# Antibody Fv design against a halobacterial HTH domain-containing protein

The target, an HTH domain-containing protein from Halobacteria (possibly a single domain of it): MDRKQRILQALEDADQPLSTNQVADTVDEHWKSVNDDLHEMLAEGEVAKKELSNRLTWWWDREIPL

The starting Fv: VH: QVQLVQSGAEVKKPGSSVKVSCKASGGTFRFFSISWVRQAPGQGLEWMGWIKTFIDRTNYAQKFQGRVIITADESSNTAYMELNSLKSEDTAVYYCAKSGNGYDDSSRRYRAPGFEIWGQGTMVTVSS VL: DIVLTQTPLSLPVSLGDQASISCRSSQSVVSRSGSNRLHWYLQKPGQSPKLLIYKVSNRASGVPDRFSGSGSGTDFTLKISRVEAEDLGVYFCSQDLPGSPRTFGAGTKLELK

In silico complex, binder last:
Amino acid sequence: MDRKQRILQALEDADQPLSTNQVADTVDEHWKSVNDDLHEMLAEGEVAKKELSNRLTWWWDREIPL
Amino acid sequence: QVQLVQSGAEVKKPGSSVKVSCKASGGTFRFFSISWVRQAPGQGLEWMGWIKTFIDRTNYAQKFQGRVIITADESSNTAYMELNSLKSEDTAVYYCAKSGNGYDDSSRRYRAPGFEIWGQGTMVTVSS
Amino acid sequence: DIVLTQTPLSLPVSLGDQASISCRSSQSVVSRSGSNRLHWYLQKPGQSPKLLIYKVSNRASGVPDRFSGSGSGTDFTLKISRVEAEDLGVYFCSQDLPGSPRTFGAGTKLELK
């Protein structure tokens, strides 16, 4: 399973926003690689980002129809 | 460690409303997804809806749409479930549960999806 | 809504027996991320449900290794290799496929013969 798919599963399982560091820890990958992936996925429309509690956080919530 | 503590048992008449509270401790409440699940005596579990405060949204099971209102108060770390127009069939234990995994910052590891953290339940009895 | 059908609804056992509980879903519980969103809970009398197994086969924290889960797609099984008294209660399967209402099976009561 590629790293981007593991990132999506981590966000899905959390069912809450995660920081880049939390995602990286969960998928056991380098912070820079995960950050690059998250920004690519953001540009592709697969994840969302928001600053929450003074941290950049990420989520993938498909509970809402497009 | 996240804990959810619910308000006490209630006895209600048909046609009235009930509002059950669910106070969270531990973790960061504004990131939580809180679901409400009920269980009539001797019966199975029935999901009622969720609230996700980080995106300011609720979602209700179709059966309860129009009768249930789920809210959250971030200043008190408390979620609420209000059920209106009560009927005898609404007699049940009402649970709140945190959906999503129990990420532990100290372990920096793994997440268990599903409902890992449950409140103790609130008995609501509807009788004339 | 995704219907989860558990069999049997009642499972009488002796302590030390192996127990097996089936859960069948009316449609796939595989999310777009590729994970099977099927979980198992145990509810003992007078208690809240407790998560046992998540995503088919992963034991929750503190769950003994005598509990195992298997299956994929629509057919799932929970096994207890050697039933102990603390295992008695009602077992529920559950799914939380994103974009769908959460649902539970009707439950399987594990009880002494």

Numbering is sequential along each chain. Antibody residues are marked heavy or light, and all others belong to the target.

The site was largely acidic. The light chain paired basic side chains with Glu12, Asp13 and Glu63, while the heavy chain covered the Asp15–Pro17 loop and reached Gln22 and Asp25 on a helix. All structures and binding outcomes here were computed, not measured. Each candidate was made from the best design so far, called the parent, and compared with it.

## 1. Heavy Gly100Ser/light Gly99Asp

Heavy Gly100Ser/light Gly99Asp left predicted binding about the same, so the starting Fv stayed the parent. Heavy Ser100 found no lasting contact. In CDR-L3, light Asp99 traded a backbone hydrogen bond to Glu63 for packing on Trp60, but brought its negative charge near Asp61, possibly offsetting any gain.

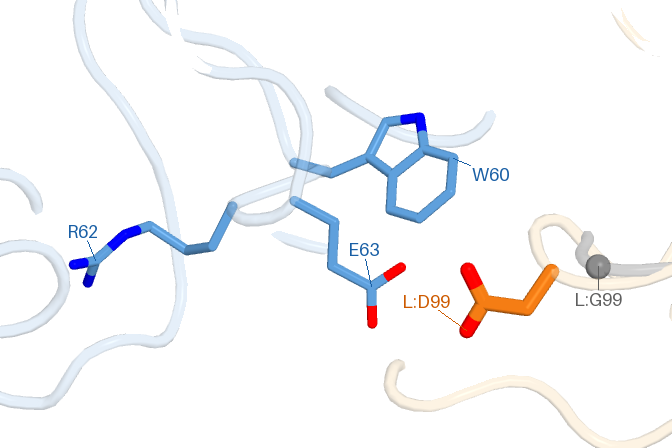
Light Gly99Asp, with the old residue gray, the new one orange, and target Trp60, Arg62 and Glu63 blue. Only one of the repeated predictions is pictured each time, with dashes for its possible hydrogen bonds; the discussion ignores those that don't recur across predictions.

## 2. Heavy Phe31Ile/heavy Lys52Arg

Predicted binding hardly changed with heavy Phe31Ile/heavy Lys52Arg, and the parent stood. Heavy Ile31 lost the ring's packing on Gln16, Pro17 and Leu52, and heavy Arg52 lost the Asp15 salt bridge. Neighbouring heavy Phe32 took up contact with Gln16 and Pro17, which may have compensated.

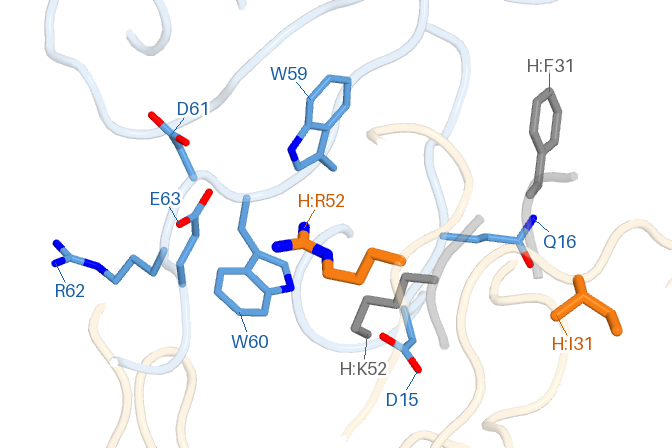
Heavy Phe31Ile/heavy Lys52Arg with target Asp15, Gln16 and Trp59 through Glu63.

## 3. Heavy Arg57Asn/light Arg32Lys

Heavy Arg57Asn/light Arg32Lys was predicted to strengthen binding and became the parent. In CDR-L1, light Arg32 had rested against Trp60 and the similarly charged Arg62, whereas the lysine formed a salt bridge with Glu63. Exchanging repulsion for attraction plausibly helped, although neither edit was tested alone. In CDR-H2, heavy Asn57 gave up most contact with Ile64, while heavy Phe54 and heavy Ile55 settled against Trp60.

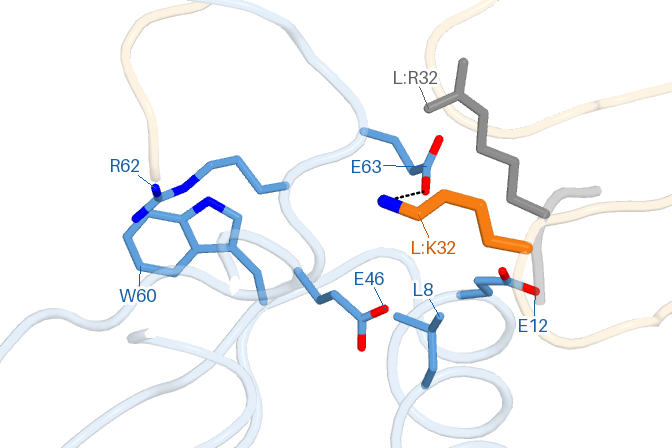
Light Arg32Lys with target Trp60, Arg62 and Glu63.

## 4. Heavy Ser99Lys/light Arg37His

Heavy Ser99Lys/light Arg37His was predicted to weaken binding sharply and was dropped. In CDR-H3, heavy Lys99 lay against Asp15 without the serine's hydrogen bond. Light His37 hydrogen-bonded to Glu12 but lost the Asp13 salt bridge, as expected of a shorter, mostly neutral side chain. Either loss could have mattered.

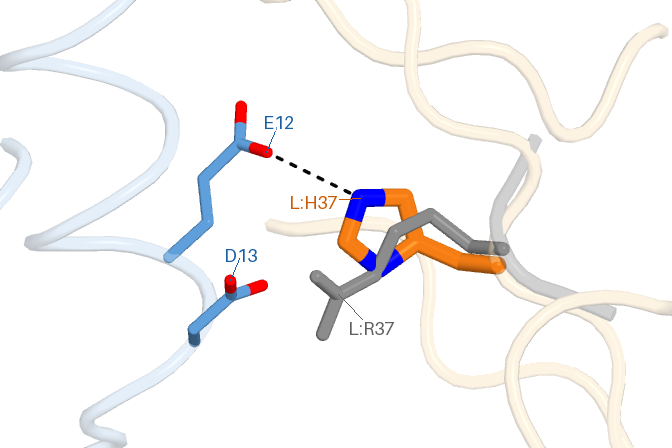
Light Arg37His beside target Glu12 and Asp13.

## 5. Heavy Phe31Ser/heavy Tyr110Phe

Predicted binding weakened with heavy Phe31Ser/heavy Tyr110Phe, so the parent was kept. In CDR-H1, heavy Ser31 hydrogen-bonded to Gln16 and still touched Trp58, but no longer covered Pro17 or Leu52. Heavy Phe110 lost the tyrosine's packing on Ala14, Gln16 and Leu18. The Fv also shifted on the target, making the cause hard to assign.

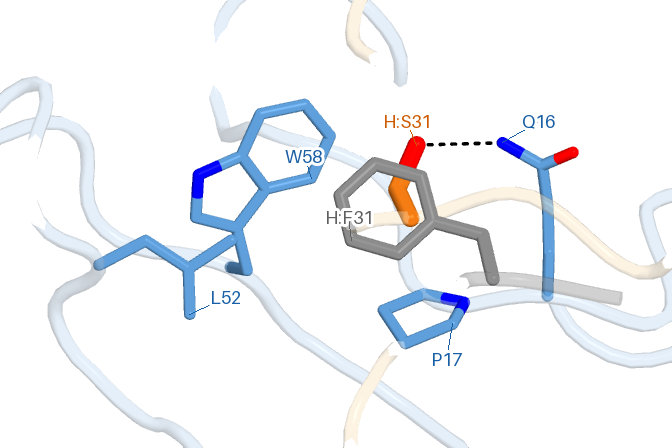
Heavy Phe31Ser with target Gln16, Pro17, Leu52 and Trp58.

## 6. Heavy Asn101Tyr/light Arg102Thr

The pair heavy Asn101Tyr/light Arg102Thr was predicted to weaken binding and was set aside. Heavy Tyr101 gained a backbone hydrogen bond with Ala14 and packing on Gln16 and Leu18, where asparagine had only grazed the target. Light Thr102 removed a positive charge that had brushed Asp15. That charge may have suited the acidic surface, but the contacts did not clearly explain the result.

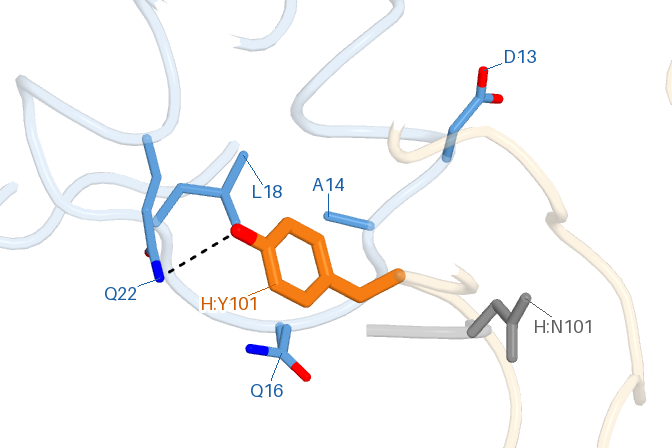
Heavy Asn101Tyr with target Asp13, Ala14, Gln16 and Leu18.

## 7. Heavy Tyr110Lys/light Arg37Ile

With heavy Tyr110Lys/light Arg37Ile, binding was predicted to weaken, and neither edit was kept. Heavy Lys110 lost the packing on Ala14, Gln16 and Leu18. Light Ile37 scarcely reached Glu12 and could not pair with Asp13, probably a poor exchange beside two carboxylates.

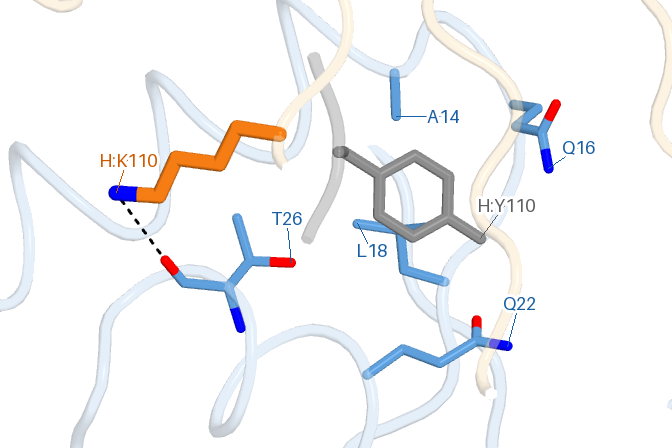
Heavy Tyr110Lys with target Ala14, Gln16 and Leu18.

## 8. Heavy Phe31Pro/heavy Ser33Leu

Heavy Phe31Pro/heavy Ser33Leu greatly weakened predicted binding and was discarded. Heavy Pro31 held Gln16 and Trp58 but lost Pro17 and Leu52, while heavy Leu33 pressed a nonpolar group against Asp15. The Fv moved, and heavy Ser99 lost its hydrogen bond to Asp15. Both a constrained CDR-H1 backbone and a crowded carboxylate may have contributed.

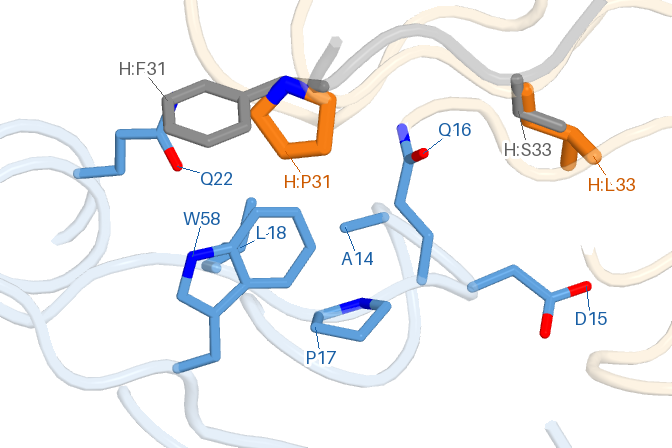
Heavy Phe31Pro/heavy Ser33Leu near target Asp15, Gln16, Pro17 and Trp58, with the parent overlaid on the new pose.

## 9. Heavy Arg108Gly/heavy Tyr110Ser

Heavy Arg108Gly/heavy Tyr110Ser made little difference to predicted binding, and the parent remained. Heavy Arg108's salt bridge with Asp25 disappeared, as did heavy Tyr110's packing. Heavy Asn101 gained hydrogen bonds to the backbone of Asp13 and Ala14, perhaps compensating. The tolerance suggested that the partner edits mattered in candidates 5 and 7.

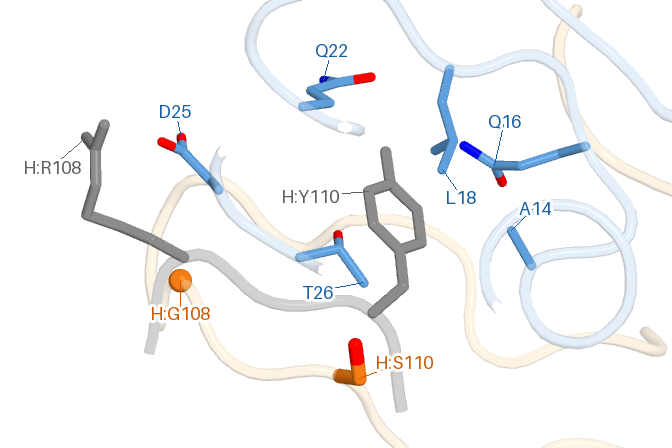
Heavy Arg108Gly/heavy Tyr110Ser with target Ala14, Gln16, Leu18 and Asp25.

## 10. Heavy Ile55Glu/light Ser33Asn

Binding was predicted to strengthen with heavy Ile55Glu/light Ser33Asn, which became the parent. Heavy Glu55 exchanged packing on Trp60 for a backbone-to-backbone hydrogen bond with the terminal Leu66, which heavy Lys52 now also touched. Light Asn33 kept a hydrogen bond to Glu12 and packing on Leu8, while its backbone bonded to Gln5 and Gln9. Better seating on that helix, on the target's tail, or on both could explain the gain.

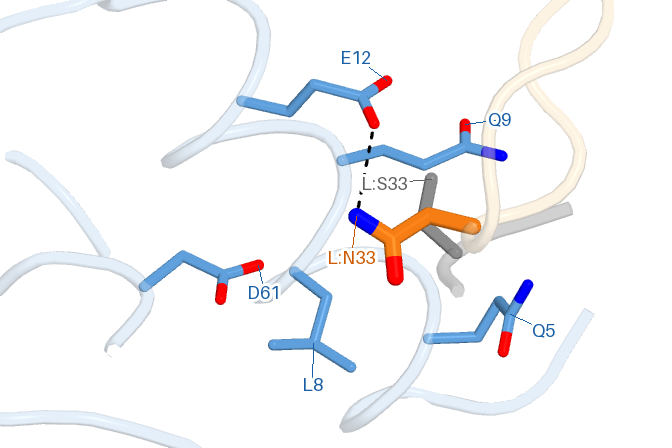
Light Ser33Asn with target Gln5, Leu8, Gln9 and Glu12.

## 11. Heavy Gly100Arg/light Gly34Leu

Heavy Gly100Arg/light Gly34Leu was predicted to weaken binding substantially and went no further. Heavy Gly100 had skimmed Asp13 through Asp15, and light Gly34 had skimmed Gln5 and Gln9. Neither replacement made a stable contact, and hydrogen bonds to the Asp15 and Leu66 backbones were lost elsewhere. The bulk may have disturbed the loop shapes.

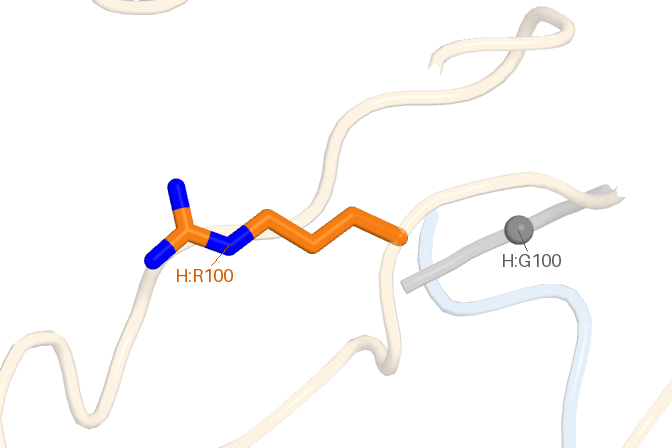
Heavy Gly100Arg, with the parent overlaid on the new pose and no target residue near enough to draw.

## 12. Heavy Phe31Tyr/heavy Ser99Leu

Predicted binding weakened sharply with heavy Phe31Tyr/heavy Ser99Leu, leaving the parent in place. Heavy Tyr31 preserved the ring's contacts except Pro17. Heavy Leu99 replaced the hydrogen bond to Asp15 with nonpolar contact. Covering a carboxylate without supplying a donor seemed the likelier cost, though the edits were not separated.

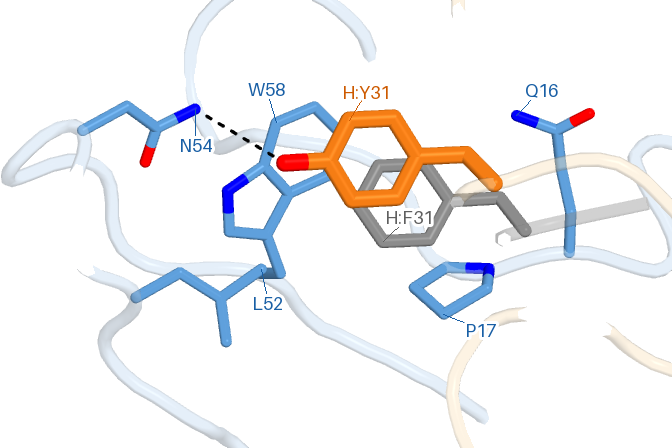
Heavy Phe31Tyr with target Gln16, Pro17, Leu52 and Trp58.

## 13. Heavy Lys52Met/heavy Ser99His

Heavy Lys52Met/heavy Ser99His was predicted to weaken binding greatly and was dropped. Uncharged heavy Met52 lost the Asp15 salt bridge and Leu66 packing, although candidate 2 had tolerated losing that bridge with the charge retained. Heavy His99 still hydrogen-bonded to Asp15 but also pressed against it, suggesting that size mattered here as well as polarity.

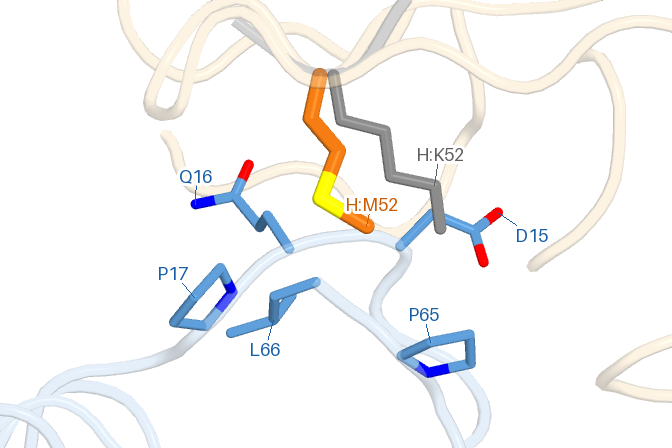
Heavy Lys52Met near target Asp15, Pro17, Pro65 and Leu66, with the parent overlaid on the new pose.

## 14. Heavy Asp56Ile/heavy Gly100Tyr

Heavy Asp56Ile/heavy Gly100Tyr weakened modelled binding and was not retained. Both original residues had made only glancing contact, and neither replacement engaged the target. Heavy Ser33 and heavy Ser99 lost their hydrogen bonds to Asp15, and heavy Asn57 lost its bond to Pro65, pointing to an indirect effect on neighbouring residues.

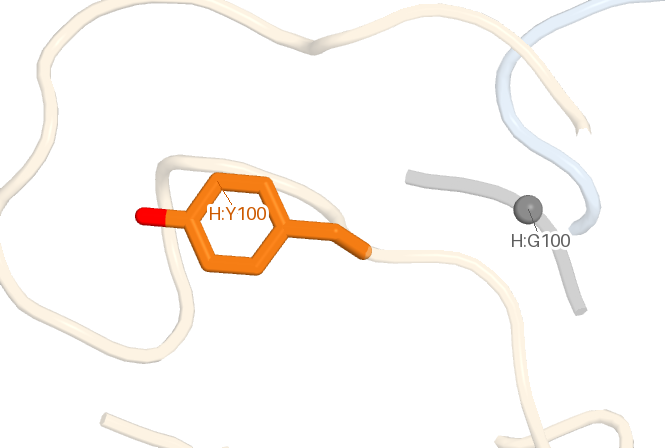
Heavy Gly100Tyr, with the parent overlaid on the new pose and no target residue within drawing range.

## 15. Light Gly34Lys/light Arg37Ile

For light Gly34Lys/light Arg37Ile, the prediction was much weaker binding, and the parent stood. Light Ile37 gave up salt bridges with both Glu12 and Asp13, while light Lys34 found no partner. A positive charge elsewhere in CDR-L1 apparently did not substitute for the arginine, though losing the glycine may also have hurt.

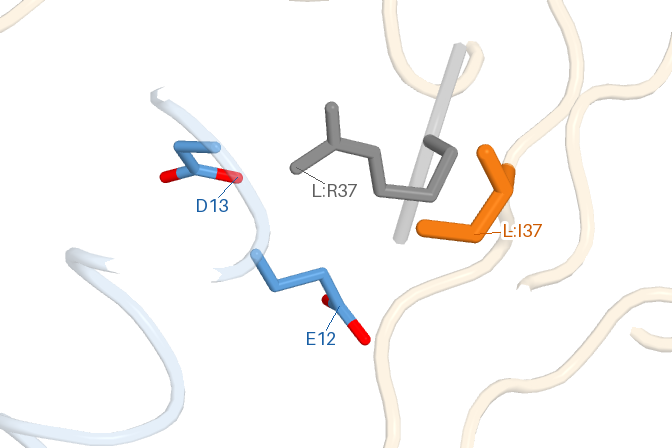
Light Arg37Ile beside target Glu12 and Asp13.

## The final design and what the target wants

Candidate 10 was the best overall, carrying heavy Ile55Glu/heavy Arg57Asn/light Arg32Lys/light Ser33Asn. It was predicted to bind far more strongly than the starting Fv, with a confidently modelled interface.

Its sequence: VH: QVQLVQSGAEVKKPGSSVKVSCKASGGTFRFFSISWVRQAPGQGLEWMGWIKTFEDNTNYAQKFQGRVIITADESSNTAYMELNSLKSEDTAVYYCAKSGNGYDDSSRRYRAPGFEIWGQGTMVTVSS VL: DIVLTQTPLSLPVSLGDQASISCRSSQSVVSKNGSNRLHWYLQKPGQSPKLLIYKVSNRASGVPDRFSGSGSGTDFTLKISRVEAEDLGVYFCSQDLPGSPRTFGAGTKLELK

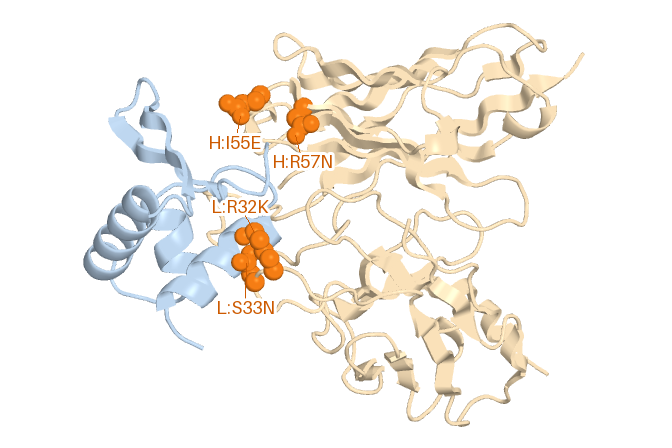
The final complex, with the target pale blue, the Fv pale orange and side chains changed from the start as orange spheres.

The predictions favored positive charges and hydrogen-bond donors placed directly against the target's acids: light Arg37 at Glu12 and Asp13, light Lys55 at Asp13, light Lys32 at Asp61 and Glu63, and heavy Lys52 with a small heavy Ser99 at Asp15. Around these, light Asn33 held the first helix, heavy Glu55 and heavy Asn57 bonded to the tail's backbone, and heavy Phe31 and heavy Phe54 supplied aromatic packing around Pro17. Heavy Arg108 and heavy Tyr110 appeared more dispensable.

Because every edit came paired, preferences at single positions remained inferences. The predictions favored keeping light Arg37, avoiding like charges near Arg62, and avoiding bulk at heavy Ser33, heavy Ser99, heavy Gly100 and light Gly34.